A tyrosine in a loop, flanked by a lysine and an arginine, is the only aromatic residue in the binding site examined here. The site lies on the COX assembly mitochondrial protein from Rhodymeniophycidae, and it also takes in a helix rich in basic residues and a loop near the N-terminus. Every structure and binding outcome below comes from computation, not measurement.

Target sequence: MSHQTGRDIVSQAELEDLVAARASRDPVPILKHKADAVVMRRLKDVALRGCEGHVRTLAECSEGRLLSVVWHCRAFSKAVDQCMREYGADEHLKDELRRRHGAKYPRAVKGYRESSNIIEEKTEATT

Starting design: SNELDRILDILKEIAVAVINTGKEEVLDRKAKEVASYFSSEDSARVERRIKEIVRRGKREGKSASEVLDELEDFALDEMDKQ

Predicted starting complex, target first:
């Protein structure tokens, strides 16, 4: 089987729901350190689901190639890396994952902060 | 930590192997492996609780994601007791 463990954890339906919900402006829980680490690991699982098309294309390029995969498929490998980094940089997605974790496991929550979606505008109005 | 990452990796392996692929034989071995990261006083209880969470989740038709969430929450609570 493949390196697609994350795809096995997060379904397409869960991904679509997360993407739709990341526009939320609800407060974001500040999680205990280990709990936030769990959220960041789940973000990787989400990214693998979201990038599965690129992963599949790379796998198709790699099929039947042994020694030349790195060279011949490098553009596809780069596309996977870029897709994964884009998910990893999505602060709105991270905050939604934090909201869901804190709602399910309140004991992991140390406090709340304002959503990053409107930080610049809201901070100026409040300050 | 390196230990936290190892524990979380094993828990994911359990959830995928048992819930998604039905390889329940993995549960006994991997639960013991996770338990080995805890003190001798806690090890048997940790192993038992992991098996319970997974078997209940399978019986109740929970997804691998739901089972993994429960396993992670249990493990973090146990680590906080250290």

The binder is an 82-residue minibinder that meets the target with helices 1 and 4. Each candidate is made from, and compared with, the best design so far, called the reference. Edits always refer to binder residues.

## Candidate 1: D69Y

The predicted effect of D69Y, in helix 4, is weaker binding. The aspartate forms salt bridges with target R42 and K104 and meets target Y105 through packing and a backbone hydrogen bond. Tyrosine keeps only packing, against target H101 and K104. A neutral ring probably cannot replace a negative charge between two basic side chains, and D69 stays.

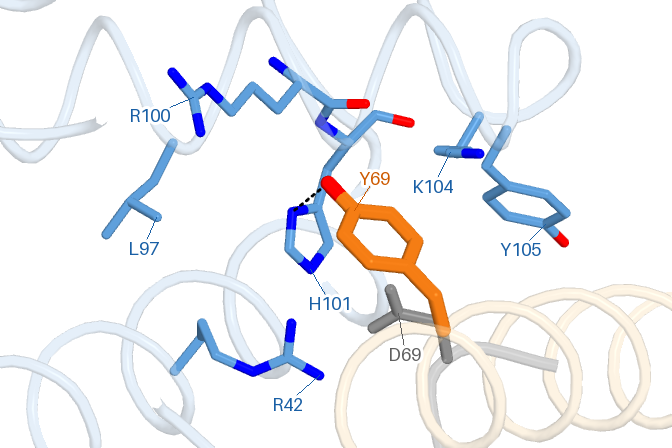
D69Y near target R42, H101, K104 and Y105, with the old side chain in gray, the new one in orange and target residues in blue. Here and below, any dashes link polar atoms that lie close in one sampled model; some don't hold up in repeat predictions, and the text doesn't count them.

## Candidate 2: D69V

Once D69V is made, the binder is expected to grip the target more loosely than the reference does. Valine still rests against target Y105, but both salt bridges and the hydrogen bond disappear. A small neutral residue and a large one both fall short, which points to the missing charge more than to size.

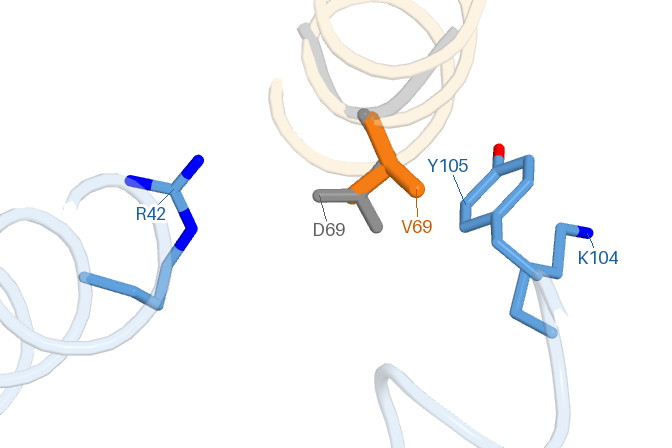
D69V with target R42, K104 and Y105.

## Candidate 3: E70L

The E70L variant is set against the reference, and its predicted binding is inferior. Both side chains only graze target Y105 from helix 4, although the neighboring binder residue D69 loses its packing against that ring. The cost may be indirect, or leucine may be ill suited to a position that buries so little against the target. E70 stays.

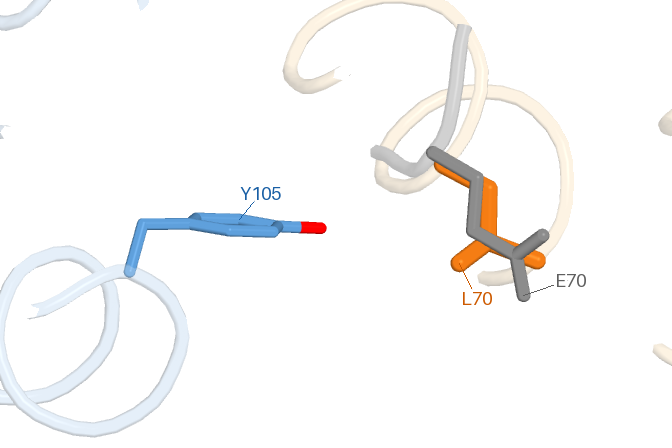
E70L beside target Y105.

## Candidate 4: V46I and D73S

With V46I and D73S together, the modelled interface is better than that of the reference. Position 46, in helix 3, makes no lasting target contact with either side chain. In helix 4, S73 keeps the packing against target Y105 but gives up the aspartate's salt bridge with target R107. These contacts do not explain the gain, and neither edit can be credited alone. Both enter the reference.

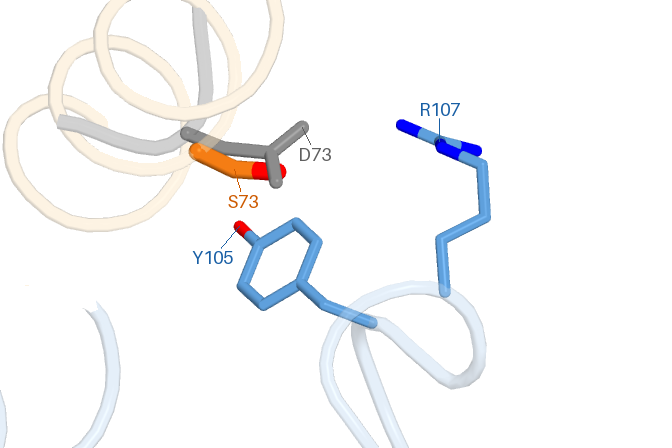
D73S with target Y105 and R107.

## Candidate 5: D5E and M79L

D5E and M79L yield a binder predicted to grip the target about as firmly as the reference. In helix 1, the longer glutamate preserves the salt bridge with target R41. In helix 4, leucine only brushes target K34, against which methionine packs. The pair is tolerated but is not carried forward.

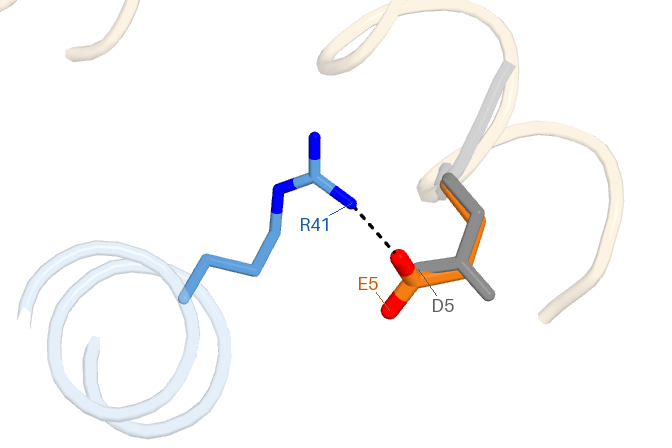
D5E beside target R41.

## Candidate 6: L76F

The predicted effect of L76F is much weaker binding. From helix 4, leucine lies against target K34, A35 and V38, a nonpolar patch that includes the hydrocarbon stem of the lysine. Phenylalanine misses A35, and binder L8 also loses contact with target V38. The rigid ring appears too bulky for this patch and may hold the binder away from it. L76 stays.

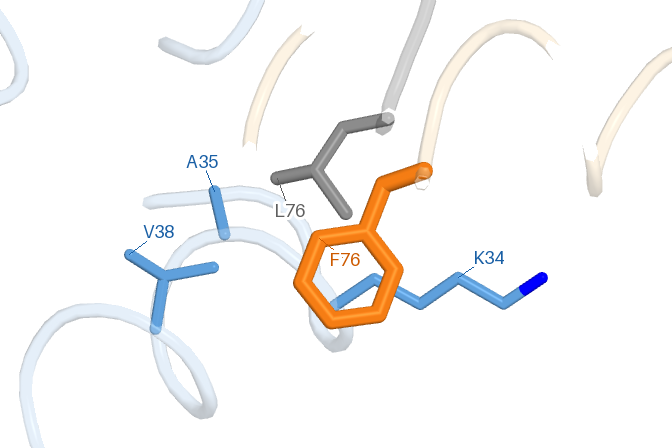
L76F against target K34, A35 and V38.

## Candidate 7: E72I and L76R

Once E72I and L76R are made, the binder is expected to hold the target far more loosely, and no reliable bound arrangement emerges. In the reference, E72 of helix 4 lies against target V38 and pairs with target R42. Isoleucine cannot form that salt bridge, while arginine at 76 would bring positive charge to a nonpolar patch beside target K34. Either could be harmful, but their effects cannot be separated, and both are discarded.

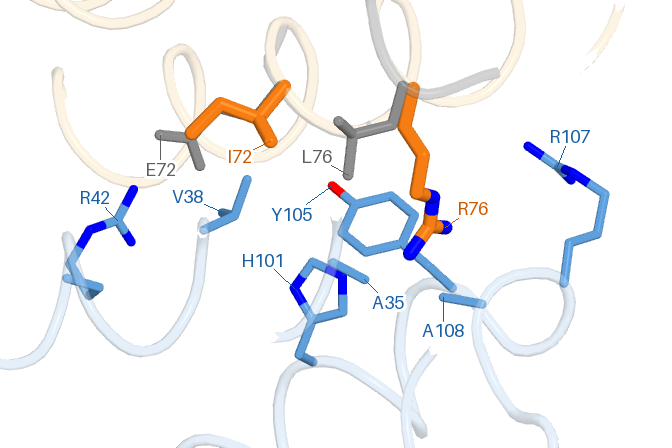
L76R and E72I laid onto the earlier design's pose, with target residues including A35, V38, R42 and Y105.

## Candidate 8: L8G

Against the reference, the L8G variant shows inferior computed binding. Leucine in helix 1 covers target V38 and R41, whereas glycine makes only a glancing contact with R41. Binder S65 also loses a hydrogen bond to target E14. Removing the side chain probably leaves a gap over V38, and glycine may loosen the helix as well. L8 stays.

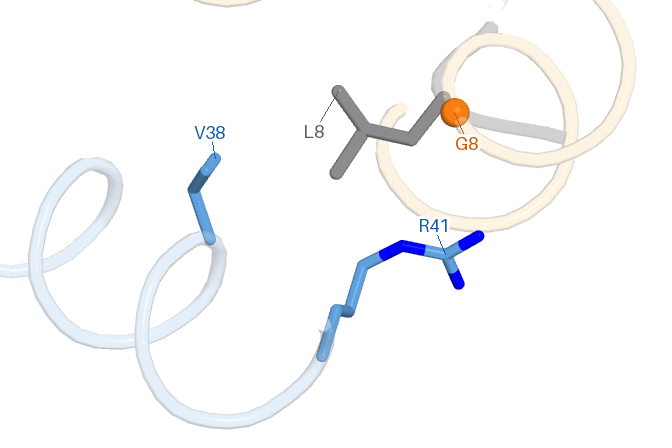
L8G with target V38 and R41.

## Candidate 9: E70K

The predicted interface with E70K is about equal to that of the reference. Both residues make a backbone hydrogen bond with target Y105, which survives the charge reversal. Taken with E70L, this suggests that the position favors a long polar side chain of either sign. E70 is retained.

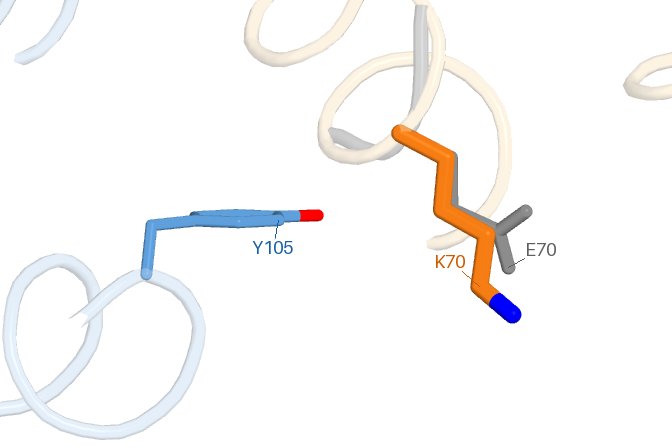
E70K beside target Y105.

## Candidate 10: N20A

N20A yields a binder expected to grip about as firmly as the reference. The asparagine in helix 1 hydrogen bonds to the backbone of target D8, which alanine scarcely reaches. The bond seems to add little, perhaps because water can satisfy the same groups at the edge of the interface. N20 stays.

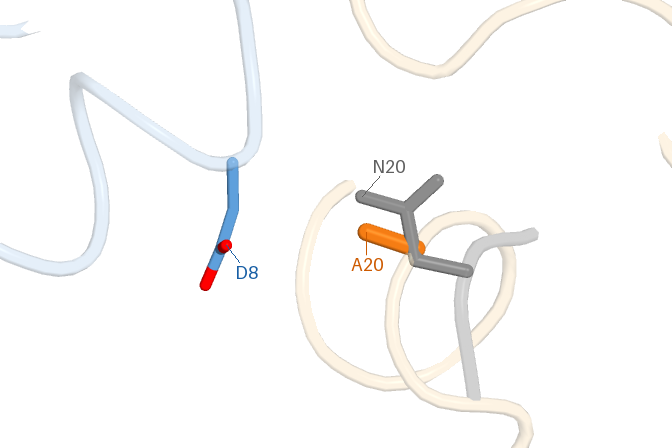
N20A beside target D8.

## Candidate 11: L68F

The expected effect of L68F, in helix 4, is a large loss of binding. Phenylalanine packs against target I9 just as leucine does, but other contacts suffer. Binder E72 loses its salt bridge with target R42, and binder L76 leaves target K34 and A35. The larger ring probably displaces the helix, so the damage appears one and two turns away. The edit is dropped.

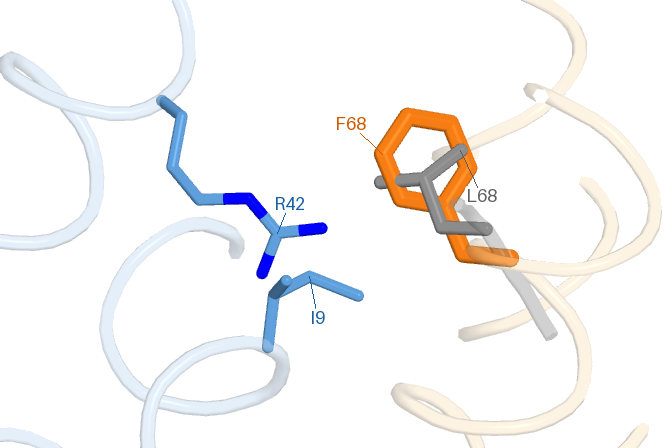
L68F with target I9 and R42.

## Candidate 12: L68V

Once L68V is made, the predicted grip is far looser than that of the reference. The shorter valine only skims target I9 and R42. With larger and smaller nonpolar residues both faring badly, the position appears to need leucine's particular reach and shape. L68 stays.

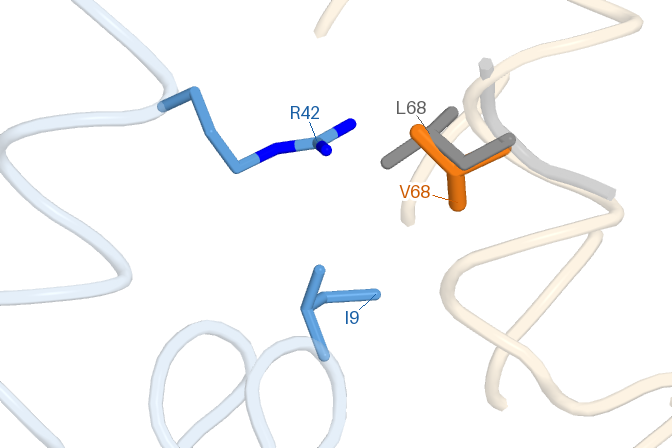
L68V with target I9 and R42.

## Candidate 13: N20L

The N20L variant is indistinguishable from the reference in predicted binding. Like alanine, leucine gives up the hydrogen bond to the backbone of target D8 and hardly touches that residue. The extra nonpolar bulk apparently finds nothing useful to cover, and N20 is kept.

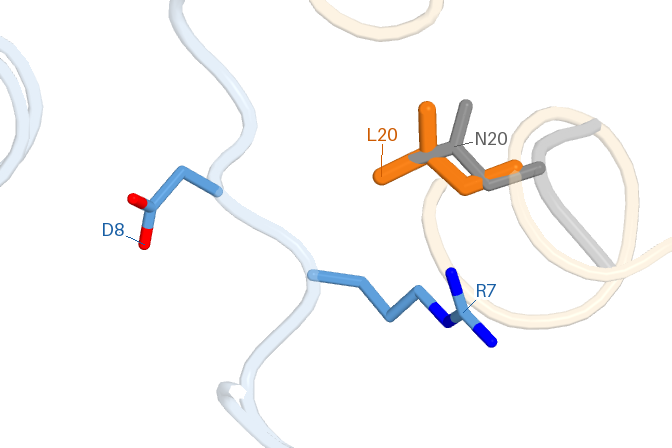
N20L near target R7 and D8.

## Candidate 14: L76I

With L76I, the computed interface is better than that of the reference. Isoleucine covers the same target residues as leucine, K34, A35 and V38, and binder D80 gains a salt bridge with target K34. Branching closer to the backbone may seat the end of helix 4 more snugly, letting that pair form. L76I joins the reference.

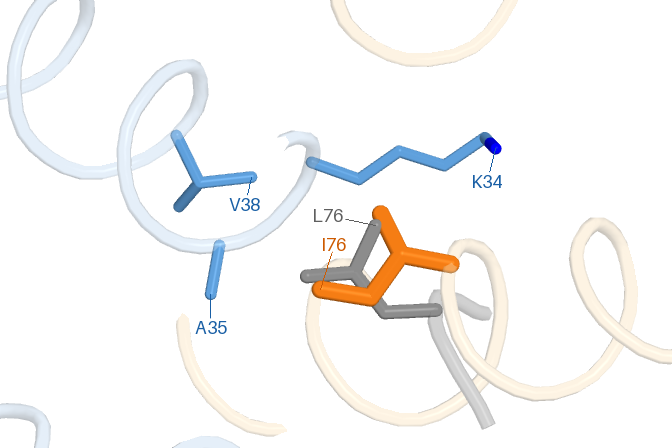
L76I against target K34, A35 and V38.

## Candidate 15: T21N

T21N yields a binder whose modelled grip roughly matches that of the reference. Neither threonine nor asparagine holds a lasting target contact from this position in helix 1. Exchanging small polar residues outside the interface would be expected to matter little, and T21 stays.

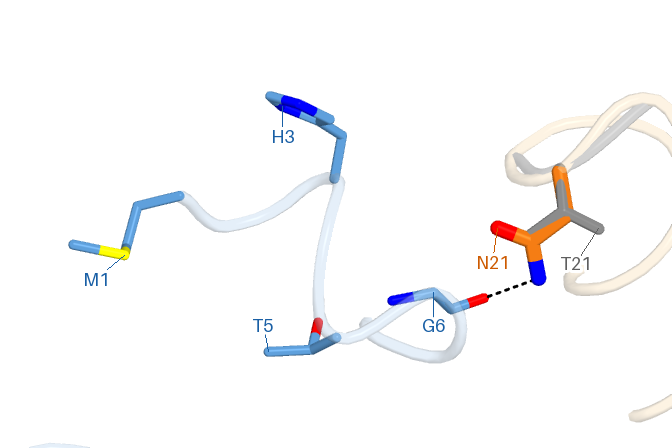
T21N with target M1, H3, T5 and G6.

## Candidate 16: A15V

The predicted effect of A15V, in helix 1, is stronger binding. Alanine has no stable target contact and valine only grazes target I9, but the surrounding contacts shift. Binder V16 moves from target I9 to R7, and binder N20 gains packing and a hydrogen bond to the backbone at target G6, while binder D69 loses its packing against target Y105. The gain may come from a better seating of the target's N-terminal loop. A15V enters the reference.

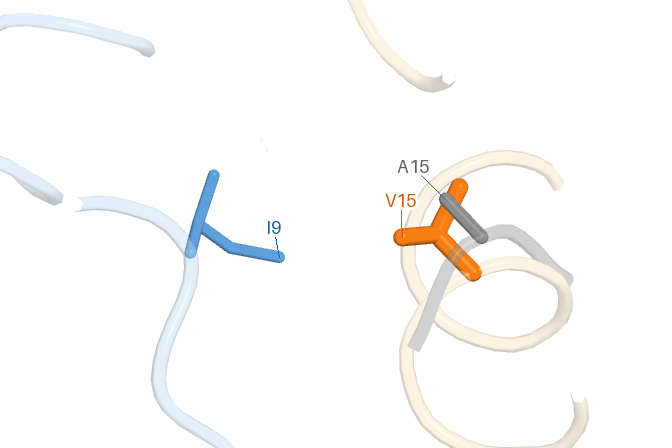
A15V beside target I9.

## Candidate 17: L68E

Once L68E is made, the binder is expected to grip far more loosely than the reference does. Leucine now lies against both target I9 and R42, whereas glutamate keeps no steady contact, despite a charge that could complement the arginine. The new contacts of binder V16 and N20 with target R7 and G6 also vanish. The loop seems to depend on a well-fitted nonpolar residue beside I9, and L68 stays.

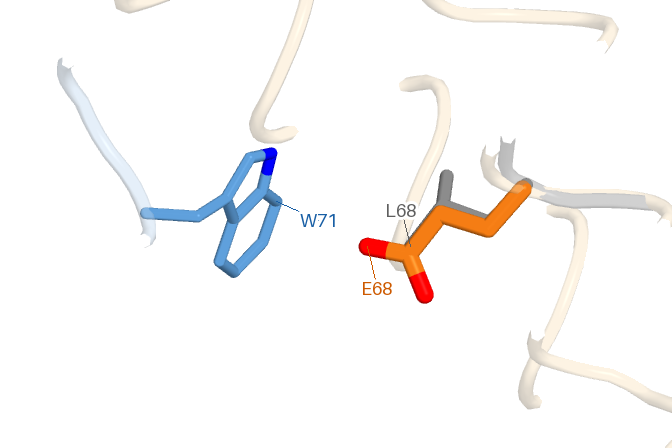
L68E with target W71, shown with the old binder laid onto the new pose.

## Candidate 18: T21D and E72P

The variant with T21D and E72P is far inferior to the reference in predicted binding, and no trustworthy complex is obtained. T21 only brushes target G6, whereas E72 contacts target V38 and pairs with target R42. Proline removes that charge and tends to break helices, making it the more plausible cause, though it is not tested alone. Neither edit is kept.

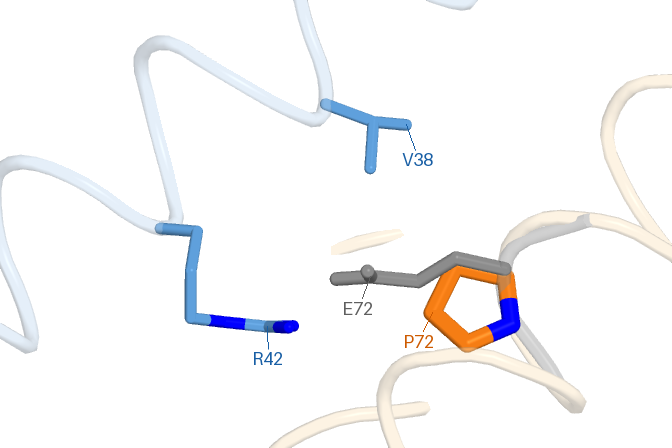
E72P with target V38 and R42, shown with the variant laid onto the earlier design's pose.

## Candidate 19: I76P

With I76P, the modelled interface is far worse than that of the reference. The packing against target K34, A35 and V38 disappears, and the binder adopts a different pose. Proline lacks the backbone NH that a helix needs, so it probably distorts helix 4 while also uncovering the patch. I76 stays.

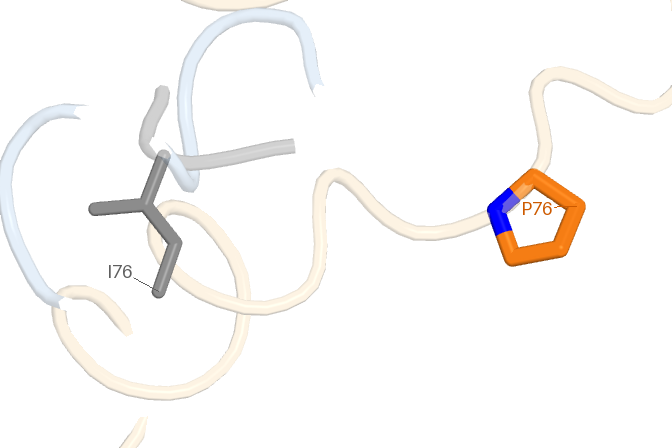
I76P, shown with the old binder laid onto the new pose and no target residue close enough to be drawn.

## The resulting design

The best design overall is candidate 16, which carries A15V, V46I, D73S and L76I. Its interface is modelled with confidence, and its predicted binding is far better than that of the starting design.

Final design: SNELDRILDILKEIVVAVINTGKEEVLDRKAKEVASYFSSEDSARIERRIKEIVRRGKREGKSASEVLDELESFAIDEMDKQ

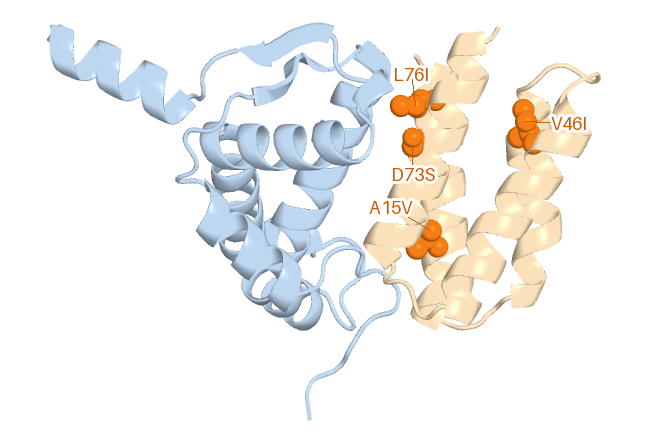
The final complex, with the target in pale blue, the binder in pale orange and side chains that differ from the start as orange spheres.

## What the target wants

The predictions favor closely fitted aliphatic side chains at three binder positions: leucine at 68 against target I9 and R42, isoleucine at 76 over target K34, A35 and V38, and leucine at 8 against target V38 and R41. Valine at 15 also helps, apparently indirectly.

Around this core, the models pair acidic binder residues with the target's basic ones. D69, between target R42 and K104, has the most direct support. E72 also pairs with target R42 but is changed only alongside other edits. Binder D5 and D9 meet target R41, D77 meets target R107 and D80 meets target K34, while binder K12 pairs with target D45. Not every salt bridge is needed: serine at 73, introduced with V46I, ends up hydrogen bonding to target R107.

Positions 20 and 21 tolerate the single edits tried, and position 70 accepts either charge but not leucine. The predictions argue against aromatic rings at 68, 69 or 76, a smaller or charged residue at 68, loss of the acid at 69, glycine at 8, and proline in the binding face of helix 4.